The target was a tetratricopeptide repeat protein from Streptomyces.

Target sequence: EFTDLLHDQLRILGPDHPDTLTTRNNIACRRGEAGDATAAVQALTDLLHDQLQVLGPDHRTTLSTRYNIAYWRGQAGDAARAVQAFTDLLPDQLRILGPDHPDTLSTRYNLASSRAEAGDAAGAVQALADLSDHMTRLLGFDHPNVQRVRRSLNHWQKQAQNFG

Starting minibinder sequence: RRRLDLSDLDEDDVDFIVDEFFDPDGEDDRNNFRGLFGPPNLRGLAAIRSRFDVEDEDDPDADRIWELASFASDREDFRRLLREEIRRR

Backbone model:
Amino acid sequence: EFTDLLHDQLRILGPDHPDTLTTRNNIACRRGEAGDATAAVQALTDLLHDQLQVLGPDHRTTLSTRYNIAYWRGQAGDAARAVQAFTDLLPDQLRILGPDHPDTLSTRYNLASSRAEAGDAAGAVQALADLSDHMTRLLGFDHPNVQRVRRSLNHWQKQAQNFG
Amino acid sequence: RRRLDLSDLDEDDVDFIVDEFFDPDGEDDRNNFRGLFGPPNLRGLAAIRSRFDVEDEDDPDADRIWELASFASDREDFRRLLREEIRRR
């Protein structure tokens, strides 16, 4: 169904149209959700190449694709490459989107989670605590996203104590 | 070509935007589980560009809608946040 839409968009709008690029992103993410994170990473990497040429490195959509690549690498079990990709992305998001933007906060969260999965639970705990404090000031303690960060913080605190 | 202006949106526009970010049936809407931390679903932004003839994905008001959707707790929270943002304009 996205595949049929993509074929129509390529024919009517062309390969460089923003809607065509968005559909490619959505197809890739659906593949990852269906359990094929490797296919998602491959499709998103091809998309990123085109977005860099068409939209440039600072475009919001280009940043979103870099985030998605990092996310799906983590889901594929490659925590080390996820950490590298989120680490490379975060300064650009801070510069372009700012520290309070949801995409920046999402990167901080997933970077911390990927660090923990790569074996740095102590570093993850510190990053999640800092993120929790920031988001509490921004959204309030009872906000579901703050509670989600706090649950992750508690989880990794327990893991760090068990090896500590 | 065009920039989105939140102050021009009416209630039909609000209904459209809410439906594109939060599926009313709840069956195929990753926004119900996306929360802040999952992979972004760019369908809503694409729908906004098409409906309102917005030229650039970097449009500030379109990005503001994205921010509100990302922080919303659910569909009705998003509707409330969007209405408040429009009223502020």

None of the binders described here was made or assayed, and all structures and effects on binding are computed predictions.

The first step changed binder proline 39 to aspartate, and the variant came out behind in the prediction. The proline, in a loop, had rested against the target's Tyr71 and Trp72. The aspartate instead hydrogen-bonded to target Asn25, the binder shifted, and its Phe37 lost a backbone hydrogen bond to target Tyr67. A small charged group was probably ill suited to these aromatic rings. The starting design remained the incumbent.

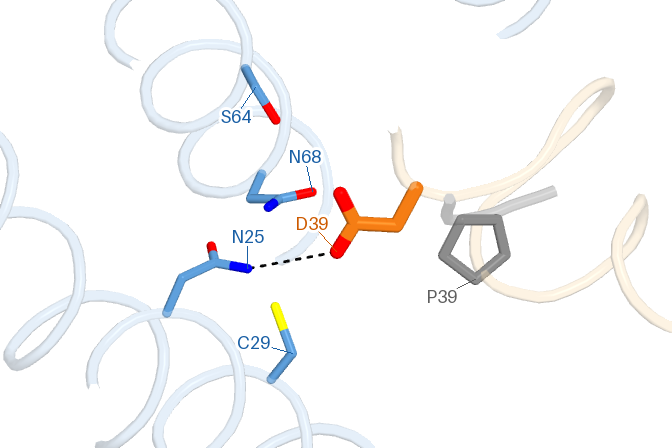
Binder proline 39 (gray, overlaid on the new pose) to aspartate (orange), with target Asn25, Cys29, Ser64 and Asn68 in blue. Throughout, dashed lines are the polar contacts of just the one model drawn; the text counts only contacts that most of the models share.

Changing binder phenylalanine 37 to tyrosine together with arginine 43 to proline gave a large predicted loss. The tyrosine kept most of the phenylalanine's partners and hydrogen-bonded to the backbone of target Asn145, but no longer lay against Ser106 or Met135. Pro43 met target Phe2, while binder Leu42 lost its backbone bond to target Asn26. Either a hydroxyl in a snug site or a proline in the second helix could have been responsible.

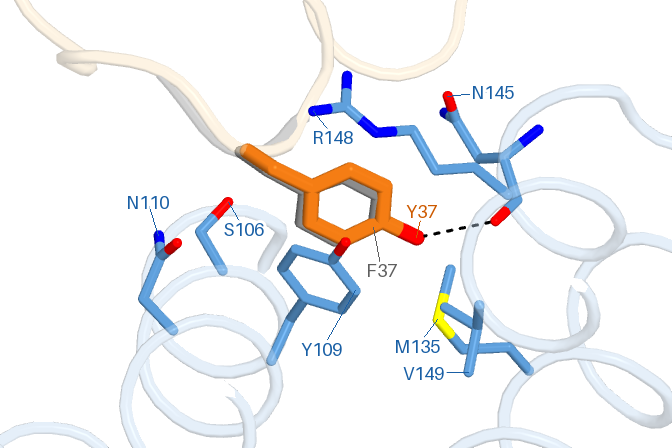
Binder phenylalanine 37 to tyrosine, among target Ser106, Tyr109, Met135, Asn145 and Arg148.

The next step paired binder proline 39 to phenylalanine with glutamate 57 to alanine, producing a poorer predicted binder. Phe39 retained the target's Tyr71 and Trp72 and reached Cys29 and Glu33, although its neighbors in the loop lost contacts. Ala57 gave up the glutamate's hydrogen bonds to target Thr22 and Thr61 and only grazed His59. The cost could not be assigned to either change alone.

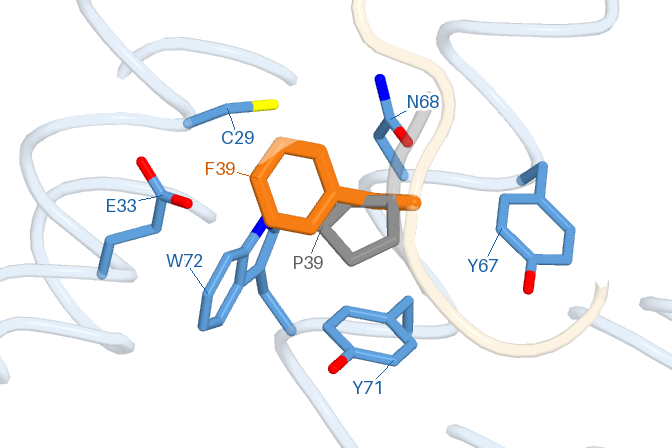
Binder proline 39 to phenylalanine, with target Cys29, Glu33, Tyr71 and Trp72.

Binder arginine 43 to phenylalanine left the prediction essentially unchanged. The arginine had only brushed target Asn26, whereas the ring settled against both Asn26 and Phe2. This extra packing brought no evident benefit, and the change was not kept.

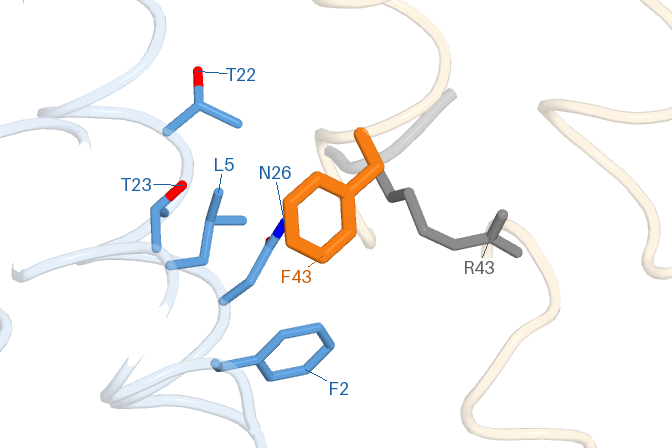
Binder arginine 43 to phenylalanine, near target Phe2, Thr22 and Asn26.

With binder arginine 34 changed to glutamate, the design came out level with the incumbent. Both loop residues made only glancing contact with target Arg148, so reversing the charge created no salt bridge there. Elsewhere, binder Leu45 gained contact with target Arg60, and binder Leu42 lost its backbone bond to target Asn26. The arginine stayed.

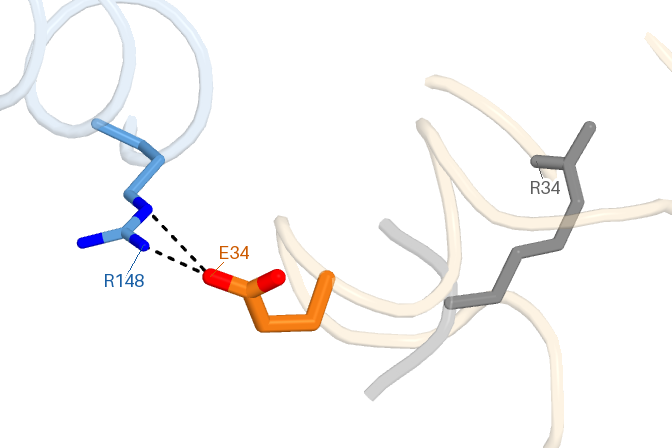
Binder arginine 34 to glutamate beside target Arg148, with the old binder overlaid on the new pose.

Binder phenylalanine 37 to leucine, combined with glutamate 57 to methionine, brought a predicted loss. Leu37 still touched target Tyr109 and Arg148 but lost the ring's other packing and the backbone bonds to Tyr67 and Asn110. Met57 leaned on target Thr61 without the glutamate's hydrogen bonds. Leucine plausibly underfilled the aromatic site, although its effect was not isolated.

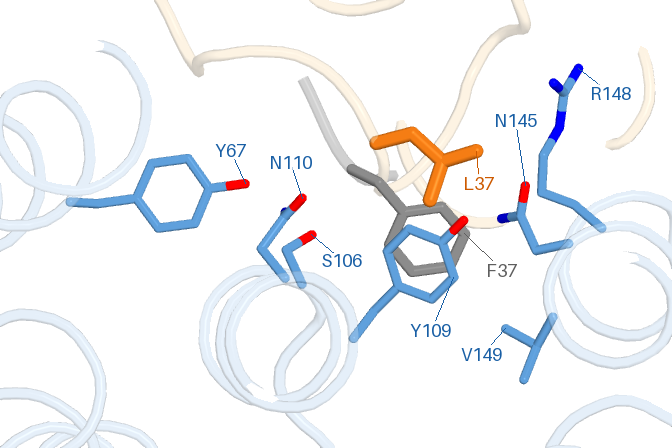
Binder phenylalanine 37 to leucine, with target Tyr67, Tyr109, Asn110, Arg148 and Val149.

Changing binder glutamate 57 to aspartate and aspartate 63 to isoleucine put the design far behind in the prediction. Asp57 still hydrogen-bonded to the target, through His59 and Thr61. In the third helix, Ile63 lay against target Arg60 but could reproduce neither the aspartate's salt bridge to it nor the hydrogen bond to His101. Binder Asp58 and Trp66 also lost hydrogen bonds, suggesting that a polar network around target Arg60 had been disturbed.

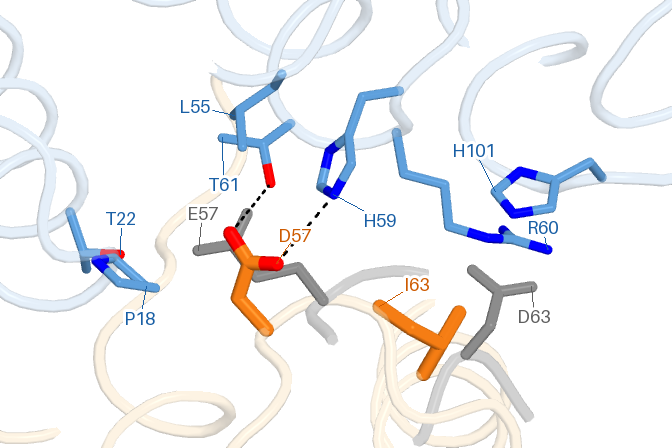
Binder glutamate 57 to aspartate and aspartate 63 to isoleucine, with target His59, Arg60, Thr61 and His101.

Binder serine 50 to arginine yielded a predicted gain. The serine, in the second helix, had made no lasting contact with the target. The arginine lay against target Asp19 and formed a salt bridge with it, while binder Leu45 came against target Arg60. A long, positive side chain apparently reached a carboxylate that serine could not. This design became the incumbent.

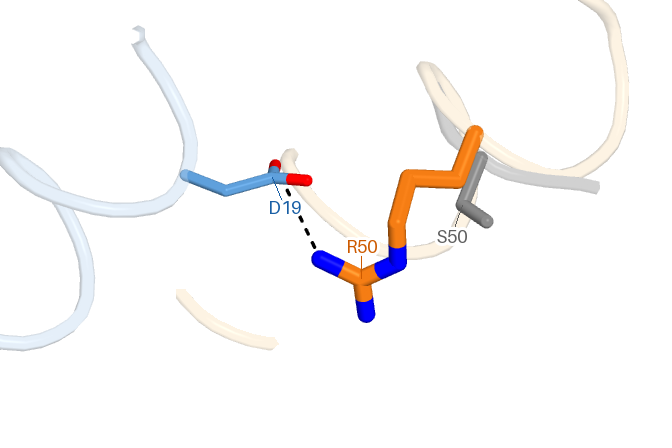
Binder serine 50 to arginine, with target Asp19.

Changing the adjacent binder arginine 49 to asparagine made a poorer predicted binder. Arg49 had rested on target Pro18 and paired with Asp19, whereas the shorter, neutral asparagine held no consistent contact. Binder Arg50 also lost its salt bridge, so the neighboring arginines seemed to engage this acidic site together.

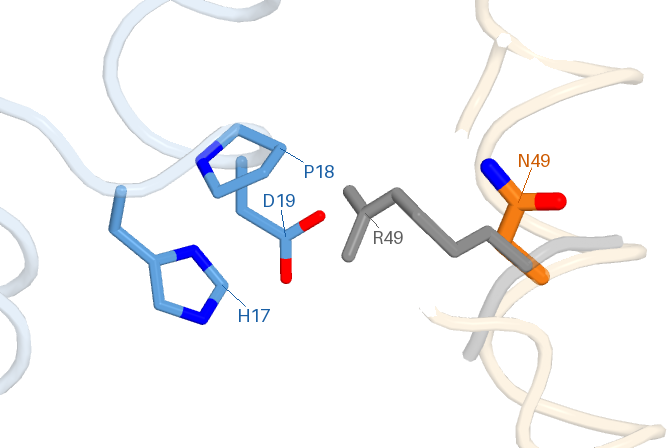
Binder arginine 49 to asparagine, near target His17, Pro18 and Asp19.

Binder aspartate 58 to leucine came out behind in the prediction. This loop aspartate had fitted against target His59 and Arg60 and hydrogen-bonded to the Arg60 backbone. Leucine preserved only the packing against Arg60. Its side chain is similarly branched but cannot accept a hydrogen bond, which probably accounted for the difference.

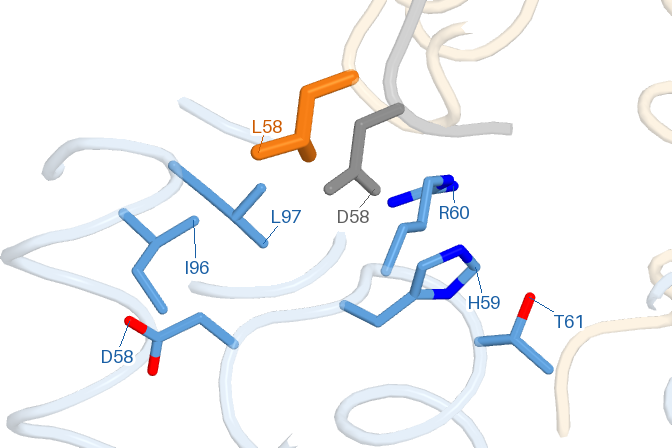
Binder aspartate 58 to leucine, with target His59, Arg60, Thr61 and Leu97.

The following step, binder leucine 45 to tyrosine, produced a large predicted loss. From the second helix, leucine had nestled against target Arg60, which tyrosine scarcely touched. Binder Glu57 exchanged its hydrogen bond to target Thr61 for one to His59, and binder Asp58 lost its bond to the target's Arg60 backbone. The bulkier ring may have unsettled the loop carrying these acidic residues.

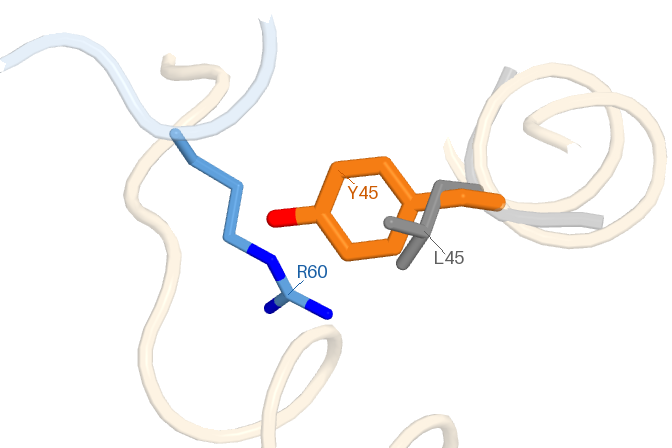
Binder leucine 45 to tyrosine, beside target Arg60.

Together, binder arginine 43 to asparagine and serine 73 to arginine gave a better predicted binder. Both original residues had merely skimmed the target. Asn43 now hydrogen-bonded to target Asn26, as amide side chains readily do, and the longer Arg73 lay along target His143 and Pro144. Either or both could have supplied the gain, and both were carried into the new incumbent.

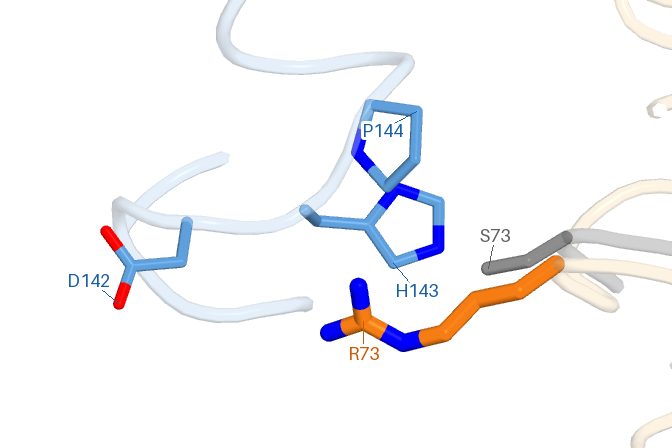
Binder serine 73 to arginine, with target Asp142, His143 and Pro144.

Binder phenylalanine 33 to tyrosine with glutamate 67 to arginine made no appreciable difference to the prediction. Neither ring at position 33 engaged the target steadily, and Arg67 rested on target His101 and Pro102 just as the glutamate had. That contact seemed to depend little on charge. Neither change was retained.

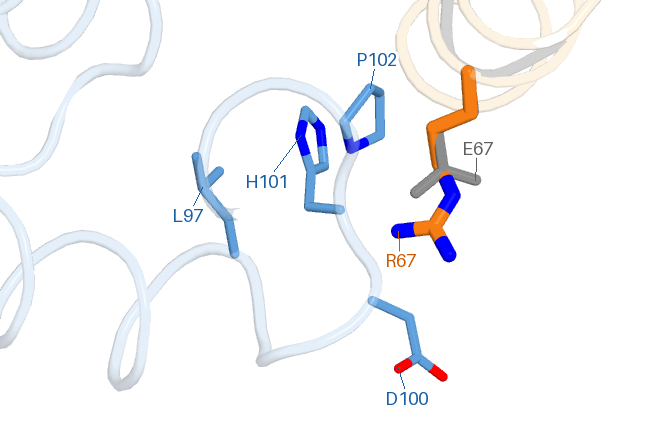
Binder glutamate 67 to arginine, near target Asp100, His101 and Pro102.

When binder phenylalanine 33 was changed to leucine and glycine 38 to aspartate, the prediction was about even with the incumbent. Position 33 still had no regular partner. Asp38 lost the glycine's backbone bond to target Tyr67, only grazing that residue and Tyr71, and binder Phe37 slipped off target Asn145. The contacts did not explain why these losses were tolerated. The incumbent stood.

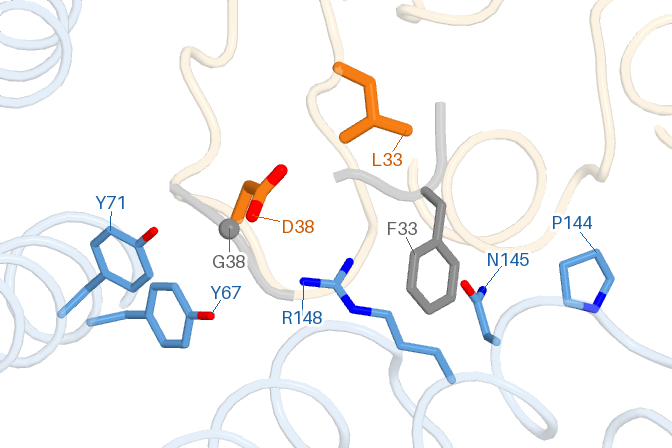
Binder glycine 38 to aspartate and phenylalanine 33 to leucine, with target Tyr67, Tyr71, Asn145 and Arg148.

Binder phenylalanine 71 to asparagine resulted in a predicted loss. The ring, on the third helix, had covered a nonpolar patch formed by target Pro102, Leu105 and Leu139. Asparagine kept the backbone bond to target His143 but reached only Leu139 within the patch, presumably being too small and polar to bury it.

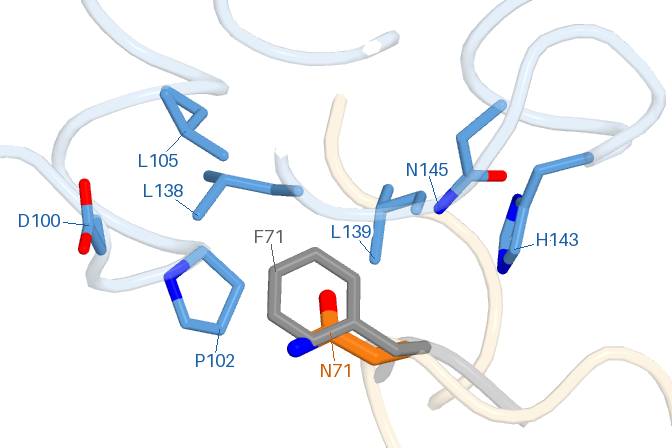
Binder phenylalanine 71 to asparagine, with target Pro102, Leu105, Leu139 and His143.

With binder proline 40 changed to methionine, the design came out ahead in the prediction. Proline had sat against target Tyr67 and Asn68. Methionine extended across Ser64, Tyr67 and Asp103, and its backbone hydrogen-bonded to target Asn25 and Asn68. Binder Leu42 also gained contact with target Ser64. Replacing proline frees a backbone amide and relaxes the chain, which, along with the longer side chain, may have seated the loop more closely. The variant became the incumbent.

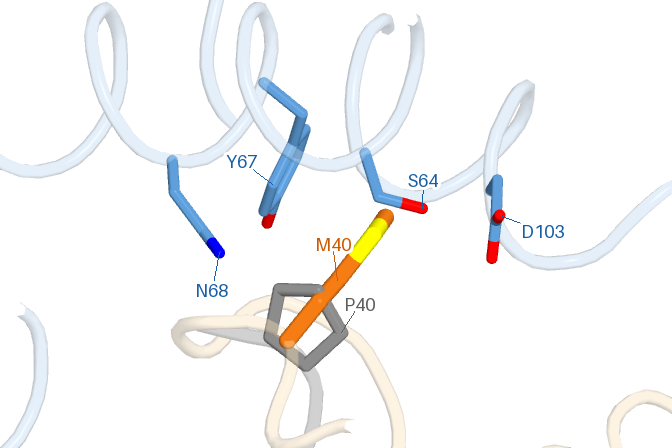
Binder proline 40 to methionine, among target Ser64, Tyr67, Asn68 and Asp103.

Binder phenylalanine 71 to serine gave a poorer predicted binder. The backbone bond to target His143 survived, but all the ring's packing against target Pro102, Leu105, Leu138 and Leu139 disappeared, and hydrogen bonds elsewhere were rearranged. As with asparagine, the result suggested that this position needed hydrophobic bulk.

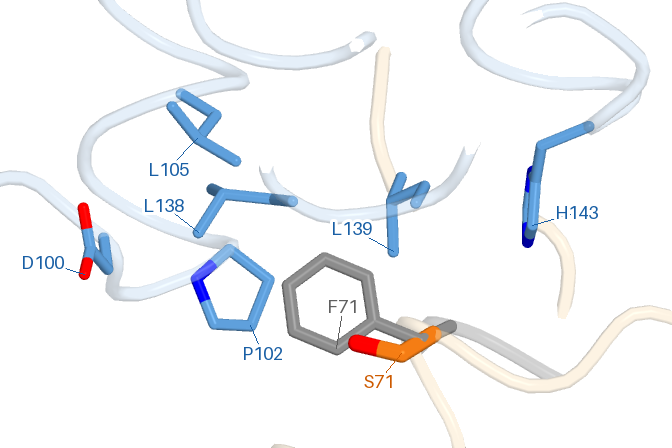
Binder phenylalanine 71 to serine, with target Pro102, Leu105, Leu138, Leu139 and His143.

On its own, binder glutamate 57 to aspartate left the prediction about where it was, and was not adopted. The shorter side chain touched target Thr61 without hydrogen-bonding to it, and binder Asp58 lost its bond to the target's Arg60 backbone, while binder Leu42 gained contact with target Thr61. This tolerance pointed to aspartate 63 to isoleucine as the likelier cause of the large loss when those changes were paired, although the incumbent had since changed.

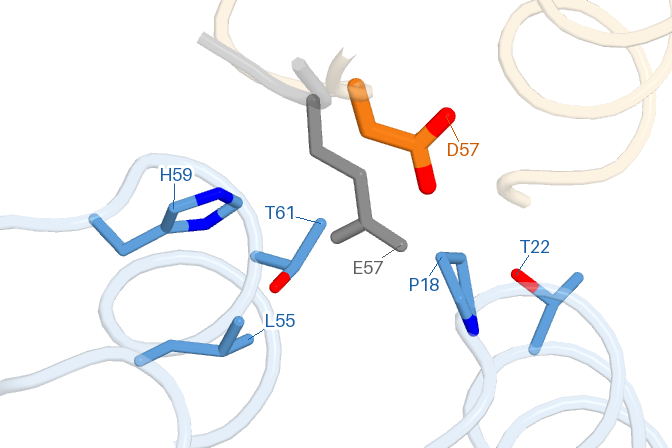
Binder glutamate 57 to aspartate, near target Pro18, Thr22, His59 and Thr61.

The best design overall carried serine 50 to arginine, arginine 43 to asparagine, serine 73 to arginine and proline 40 to methionine. It came out far ahead of the starting design in the prediction, and its interface was modelled with confidence.

Final minibinder sequence: RRRLDLSDLDEDDVDFIVDEFFDPDGEDDRNNFRGLFGPMNLNGLAAIRRRFDVEDEDDPDADRIWELASFARDREDFRRLLREEIRRR

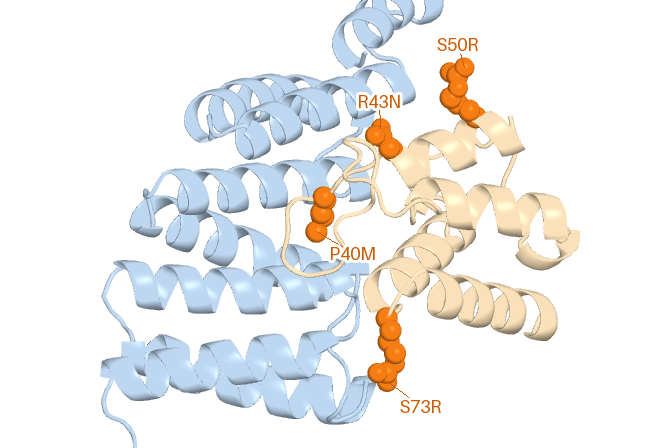
The whole final complex, with the target in pale blue, the binder in pale orange and the side chains that differ from the start as orange spheres.

The predictions favored a binder with well-fitted nonpolar side chains in its long loop and third helix. Binder Phe71 covered the target's Pro102, Leu105, Leu138 and Leu139, where small polar residues fell behind. In the loop, the preferred residues were Pro39 against target Tyr71 and Trp72, a flexible Met40 across target Ser64, Tyr67 and Asp103, and Phe37 among target Tyr109, Met135, Arg148 and Val149. The case for Phe37 rested on its contacts and on paired changes only.

Around the target's charged residues, the predictions favored complementary side chains. Target Asp19 was best served by arginines at binder positions 49 and 50, although only Arg50 showed the salt bridge in the final model. Target Arg60 was best met by the binder's acidic Asp58 and Asp63 and its compact Leu45. A hydrogen-bonding Asn43 and a long Arg73 were favored as a pair, whereas binder positions 33, 34, 38 and 67 tolerated the changes tried, and position 57 accepted either acid. The changes to avoid, on these predictions, were shrinking the ring at 71 to a polar group, placing an aspartate at 39 or a tyrosine at 45, and removing the binder's charges that faced target Asp19 and Arg60.